# Side-chain replacements in a minibinder against a Synergistota eL8-family protein

The surface covered by the binder consisted of a helix bearing arginine and lysine side chains, the loop leading into it, and a neighbouring, partly nonpolar loop. It belonged to the target, a ribosomal protein eL8/eL30/eS12/Gadd45 domain-containing protein from Synergistota. All structures and binding outcomes described here were computed predictions, not measurements.

Target sequence: MPLNELAQSTRCAGANSVLRKIARGEAVKIFLAADTDAKLKDKINLAARESNIPVEIAEDSQQLGRACAVPRKTAVAAILKW

Starting binder sequence: SPSSSEEDAAITPMIEDFADDAVDEYLEKAGKSSSGDDDDEIIAKVVAEGSEDYPGYPAKIKAIAKRKLKAKR

In the binder's first helix, M14 lay against target V70 and F18 against target N16, while D21 and E25 formed salt bridges with target K21 and R20, respectively. In its second helix, E49 also paired with target R20. Binder D53 and the adjoining loop residue Y54 hydrogen-bonded to the target backbone at A15 and A13, respectively. This design served as the first lead, and each mutant was built from and compared with the current lead.

## 1. D8->A, E49->Y, D53->Y and Y54->F

Combining D8->A, E49->Y, D53->Y and Y54->F was predicted to be harmful, and no reliable binding mode emerged. Binder D8 had made no steady contact, but the other replacements removed the charge paired with target R20 and the groups bonded to the target backbone at A15 and A13. Losing several polar anchors together was a plausible cause.

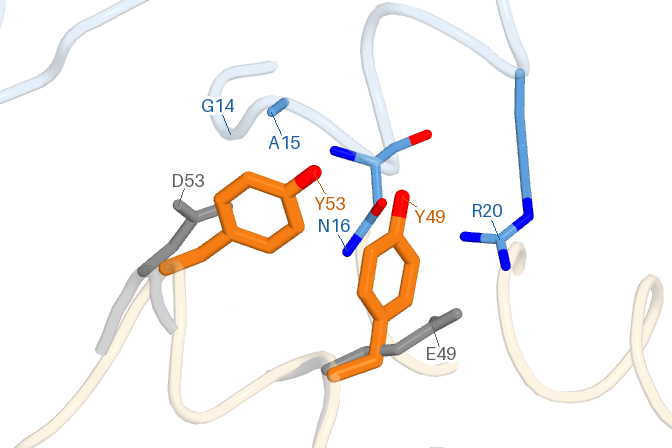
D53->Y and E49->Y laid onto the earlier pose near target G14, A15, N16 and R20, with old side chains gray, new ones orange and target residues blue. Each close-up shows one of several predicted models, with close polar atoms joined by dashes; a bond that most other predictions lack is treated as absent in the text.

## 2. D24->L and E25->Y

The first-helix replacements D24->L and E25->Y were expected to reduce affinity. Binder D24 had only grazed target R24, whereas E25 had formed a salt bridge with target R20. The mutant could not be placed with confidence, perhaps because two negative charges had been withdrawn from beside a basic surface.

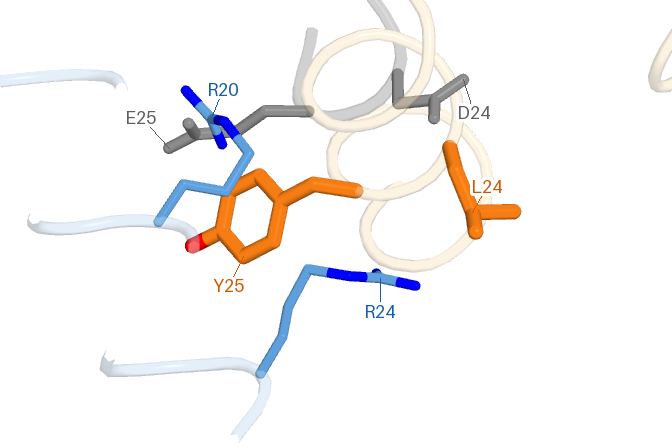
E25->Y and D24->L beside target R20 and R24.

## 3. Y54->R and Y57->A

A deleterious effect was predicted for the loop replacements Y54->R and Y57->A. Binder Y54 had bonded to the backbone of target A13, and Y57 had brushed target R72. The new geometry was uncertain, although an added positive charge and the loss of two rings may have suited this arginine-rich site poorly.

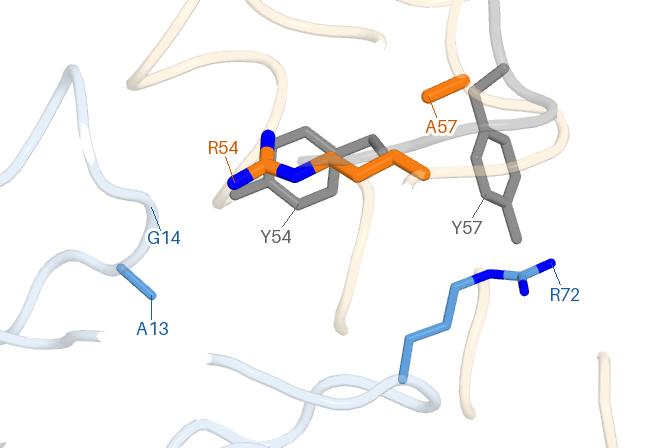
Y54->R and Y57->A laid onto the earlier pose, with target A13, G14 and R72.

## 4. E49->D and D53->T

In the second helix, E49->D with D53->T was predicted to be harmful, leaving no dependable model of the complex. Aspartate is one methylene shorter than glutamate and may have fallen short of target N16 and R20. Threonine, branched and uncharged, may have been a poor substitute for aspartate against the backbone of target A15.

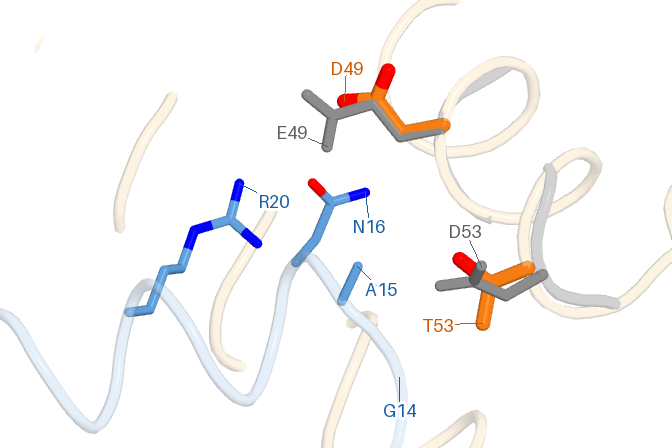
D53->T and E49->D laid onto the earlier pose, with target G14, A15, N16 and R20.

## 5. F18->Y and A22->V

The mutant carrying F18->Y and A22->V in the first helix was predicted to be neutral and was not retained. Binder Y18 lost the packing against target N16 and only skimmed S17 and R20. Meanwhile, the larger V22 settled against target R20 and binder M14 reached target R11, so gains and losses may have cancelled.

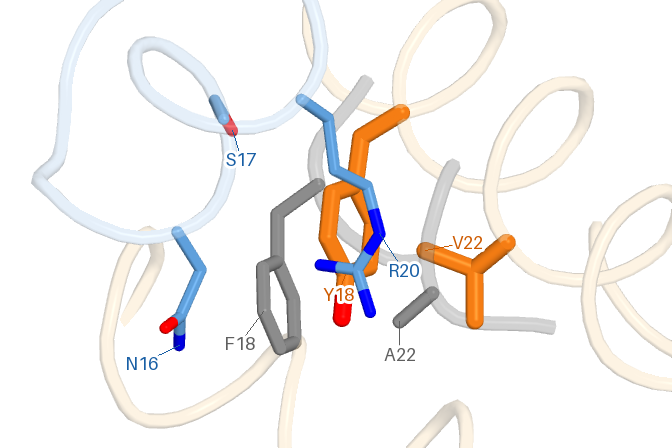
F18->Y and A22->V near target N16, S17 and R20.

## 6. E25->D and D53->N

Together, E25->D and D53->N were predicted to be beneficial, and this mutant became the current lead. Binder D25 kept the salt bridge with target R20 and added one with R24. Binder N53, whose amide can donate a hydrogen bond, engaged the target backbone at A13 instead of A15. Packing also spread, from binder M14 to target R11 and C12 and from binder Y54 to target V70. Neither replacement could be credited alone.

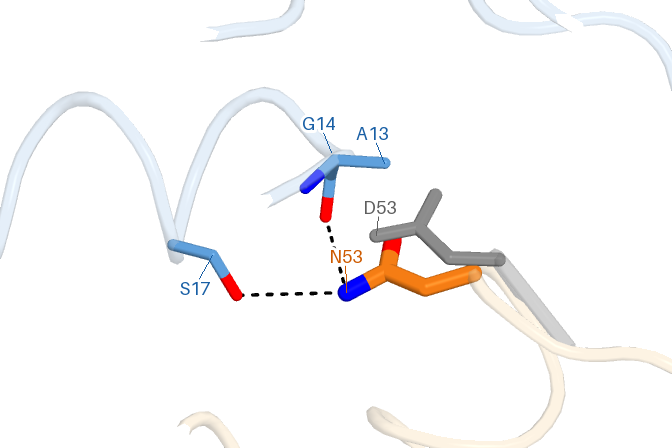
D53->N near target A13, G14 and S17, with the old binder laid onto the new pose.

## 7. A10->E and E49->D

Pairing A10->E with E49->D was expected to reduce affinity sharply. Binder A10, in the first helix, had made marginal contact with target A69, while E49 had paired with target R20. No trustworthy pose was obtained. As in mutant 4, shortening residue 49 may have strained that salt bridge.

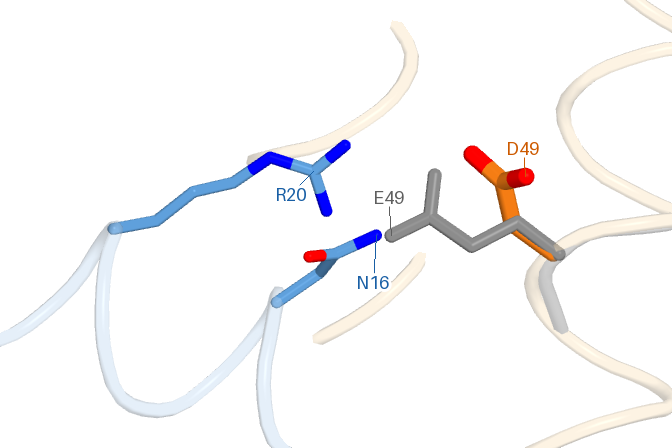
E49->D laid onto the earlier pose, with target N16 and R20.

## 8. I11->F, M14->E, A22->Q and D25->Q

The first-helix set I11->F, M14->E, A22->Q and D25->Q was predicted to be strongly deleterious, and its placement was unresolved. Binder I11 and M14 had both covered target V70, a nonpolar spot that a bulky ring and a carboxylate probably fitted badly. Binder Q25 also lacked the charge that had paired with target R20 and R24, whereas A22 had contributed little contact.

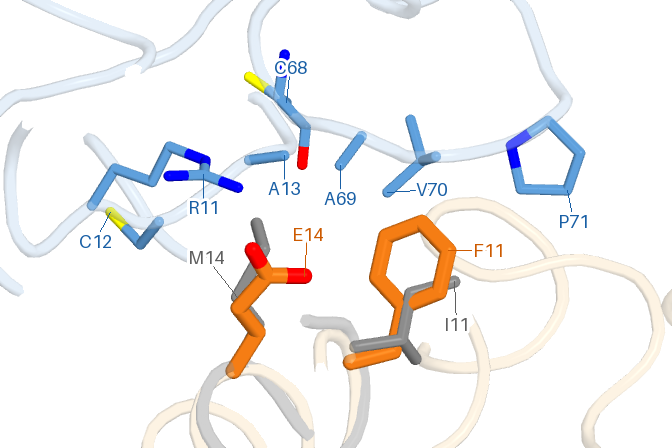
M14->E and I11->F laid onto the earlier pose, with target R11 to A13 and C68 to P71.

## 9. I11->V and N53->D

A neutral outcome was predicted for I11->V with N53->D, so the current lead stood. Binder D53 bonded to the backbone of target A15, N16 and S17, as suits a carboxylate facing the exposed amides at the start of a helix. However, both the smaller residue 11 and binder Y54 lost their packing against target V70, possibly offsetting that gain.

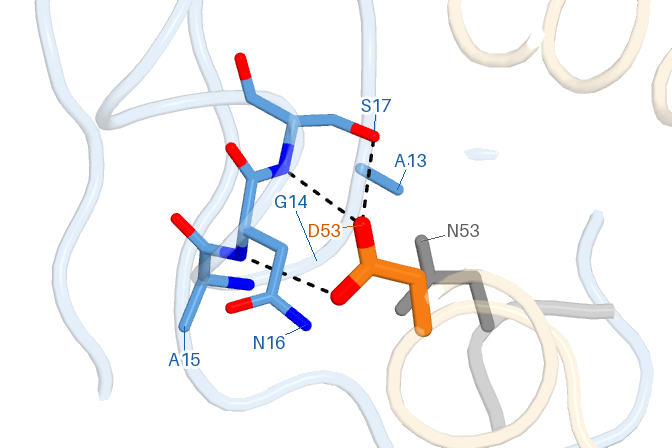
N53->D beside target A13 to S17.

## 10. F18->S and Y26->F

The replacements F18->S and Y26->F were predicted to be harmful, with no well-defined complex. In the current lead, these first-helix rings had only fringed the target near R20, so interface contacts did not explain the result. An effect on the binder's own packing remained possible.

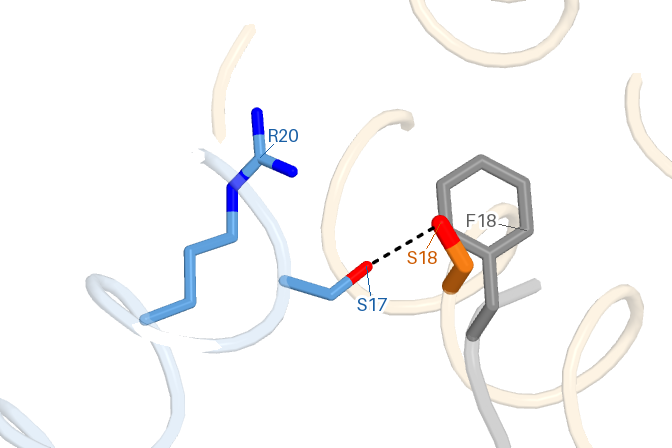
F18->S near target S17 and R20.

## 11. P13->R and D37->L

Introducing P13->R in the first helix and D37->L in a loop was predicted to be harmless, and the current lead was unchanged. Neither position touched the target consistently before or after. Removing a proline often stabilizes a helix, but no advantage appeared here.

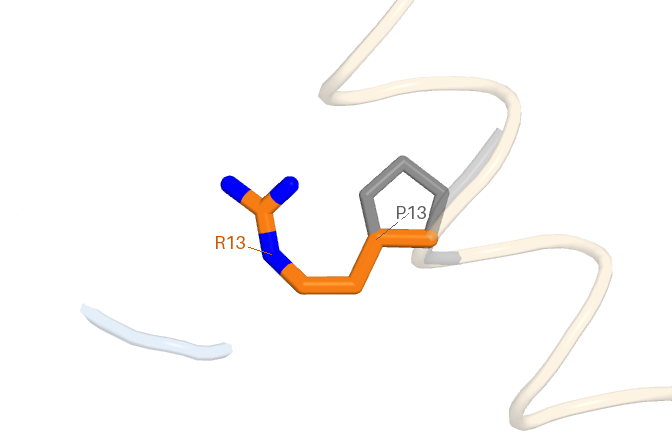
P13->R, with no target residue close enough to be drawn.

## 12. D21->M and D24->G

Affinity was expected to be reduced by D21->M with D24->G, and the binder's position became uncertain. Binder D21 had formed salt bridges with target K21 and R24, which may have outweighed its proximity to the like-charged target E26. Binder D24 had scarcely met the target, but glycine there could have loosened the first helix.

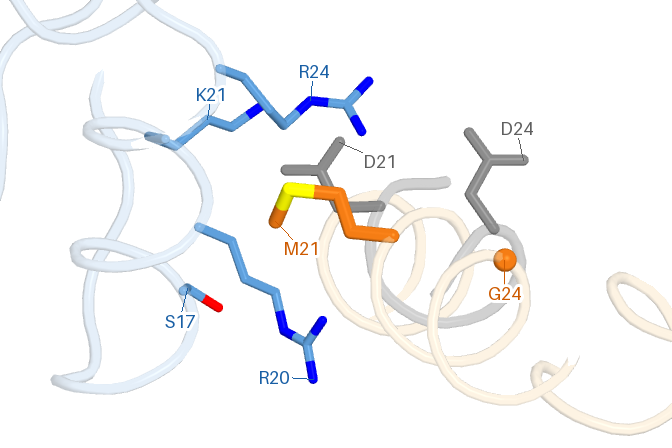
D21->M and D24->G with target S17, R20, K21 and R24.

## 13. E7->N, D25->Y, N53->D and Y54->G

The combination of E7->N, D25->Y, N53->D and Y54->G was predicted to be helpful, and all four were carried forward. Binder D53 bonded to the backbone of target A15 and N16, and the main chain of D53 and G54 bonded to target R72, an approach that glycine may have eased. Binder N7 made no steady contact.

Binder Y25 rested against target R20 without the former salt bridges, while D21 exchanged its pairing with target K21 for one with R20. Tyrosine at position 25 had also appeared in mutant 2, so its value probably depended on the accompanying residues.

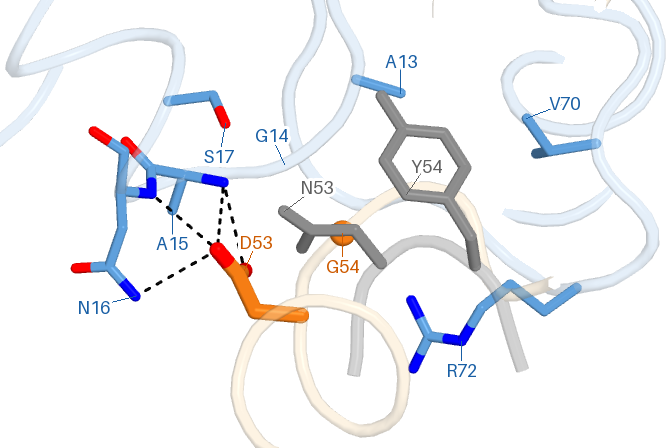
N53->D and Y54->G with target A13 to S17, V70 and R72.

## 14. S3->N and P13->R

The pair S3->N and P13->R was expected to enhance affinity and gave the next lead. Binder residue 3, in the N-terminal loop, stayed out of steady contact, and R13 just reached target T10. Binder Y57 gained a hydrogen bond to the backbone of target A69, while M14 left target C12. Given the neutral prediction for mutant 11, which also carried R13, these small shifts offered no clear explanation.

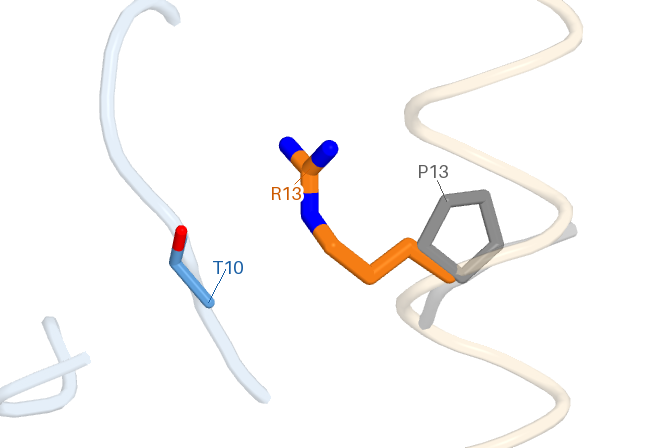
P13->R beside target T10.

## 15. G54->L and P55->L

In the loop after the second helix, G54->L with P55->L was predicted to be very harmful. Both original residues had lightly touched the target around A13. Binder L55 now met target R72, but L54 found no stable partner, D53 lost its packing against target A15, and Y57 lost its bond to target A69. Leucines may have distorted a turn shaped by glycine and proline.

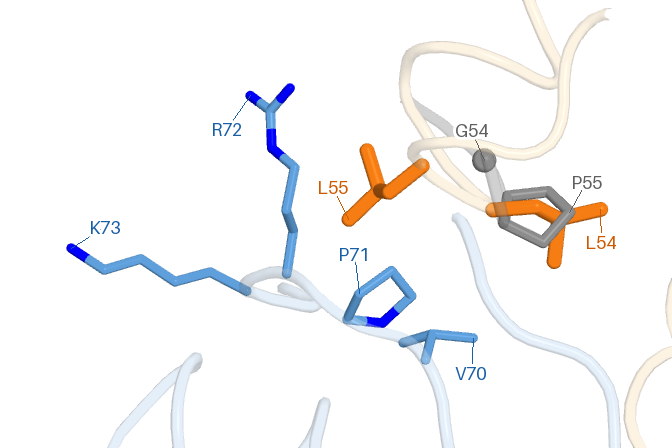
P55->L and G54->L near target V70 to K73, with the old binder laid onto the new pose.

## 16. A10->E and I11->V

The first-helix replacements A10->E and I11->V were predicted to be beneficial, and both entered the current lead. Where alanine had hardly reached target R11, binder E10 lay along it and bonded to its backbone. Binder V11 preserved the contact with target A69, and R13 engaged target T10 and the R11 backbone, although Y57 lost its bond to target A69. A closer fit to the target's T10–R11 loop was the likely gain, which also pointed to E49->D as the liability in mutant 7.

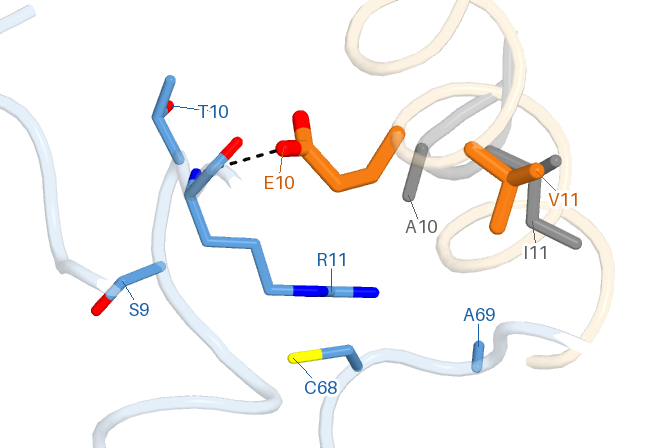
A10->E and I11->V with target S9, T10, R11, C68 and A69.

## 17. F18->M and Y25->D

A large reduction in affinity was expected from F18->M with Y25->D, and no convincing arrangement was found. Binder Y25 had leaned on target R20, with F18 at the edge of target S17 and R20. Removing both rings may have deprived that arginine of a supporting surface.

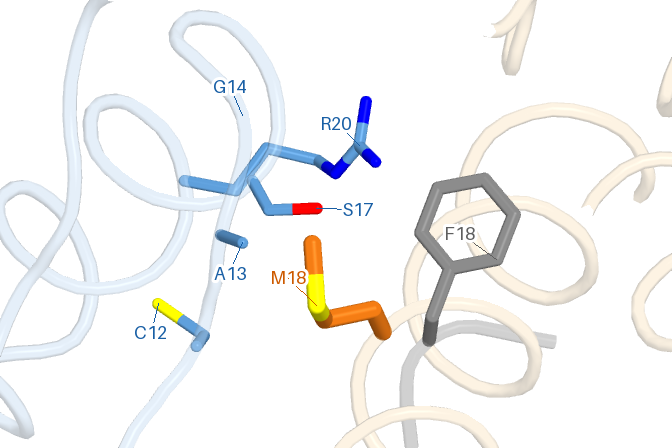
F18->M laid onto the earlier pose, with target C12, A13, G14, S17 and R20.

## 18. N7->I and Y25->D

The mutant with N7->I and Y25->D was predicted to be highly deleterious. Binder I7 merely brushed target A69 and P71, while D25 traded packing against target R20 for salt bridges with R20 and R24. Binder E10 and D21 also gained salt bridges, but E10 lost its bond to the target R11 backbone, V11 left target A69, and R13 left target T10. The added charge pairs apparently did not compensate, even though D25 had been part of an earlier lead.

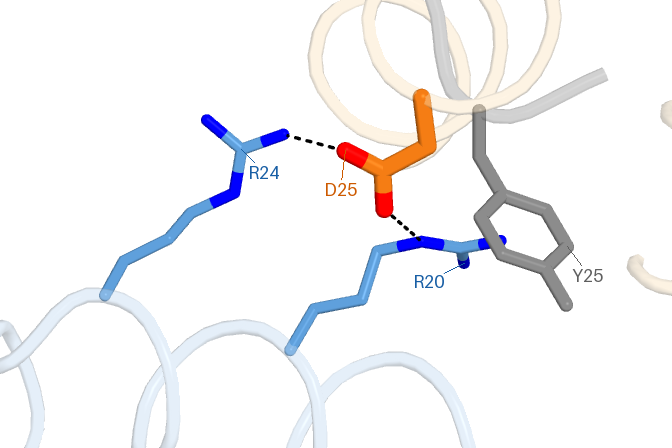
Y25->D beside target R20 and R24.

## The resulting design and the target's preferences

Mutant 16 was the best design overall, with a confidently modelled interface and a far better predicted outcome than the start. It carried S3->N, E7->N, A10->E, I11->V, P13->R, E25->Y and Y54->G, with position 53 restored to aspartate.

Final binder sequence: SPNSSENDAEVTRMIEDFADDAVDYYLEKAGKSSSGDDDDEIIAKVVAEGSEDGPGYPAKIKAIAKRKLKAKR

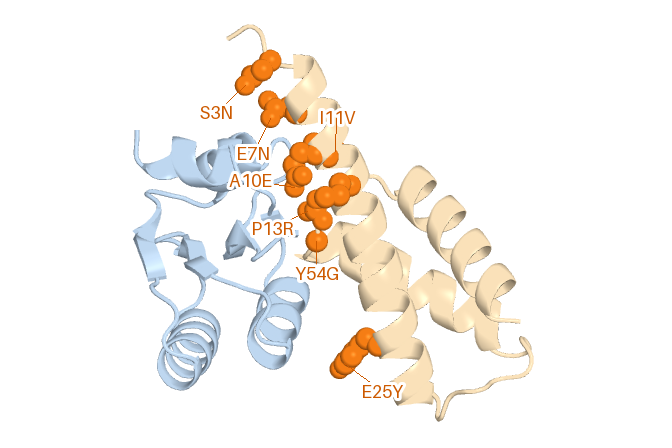
The final complex, with the target pale blue, the binder pale orange and side chains that differ from the start as orange spheres.

Because replacements always came in groups, preferences at single positions remained inferences. Against the target's loops, the predictions favored long polar side chains at binder positions 10 and 13 to reach the R11 backbone, a modest aliphatic residue at 11 beside target A69, and methionine at 14 across target R11, C12 and V70.

Along the basic target helix, they favored acidic binder residues, with D17 facing K21, D21 facing R20 and R24, and E49 reaching R20, together with binder Y25 against that same arginine. At the start of this helix, they favored binder D53 bonded to the A15 and N16 backbone, followed by G54 in a turn that presented its main chain to target R72.

The predictions disfavored combinations that shortened binder E49, removed the charge of D21 or the ring at 18, placed a charge at 14, or put leucines at 54 and 55. In the later leads, they also disfavored mutants that exchanged Y25 for aspartate, even when more salt bridges resulted.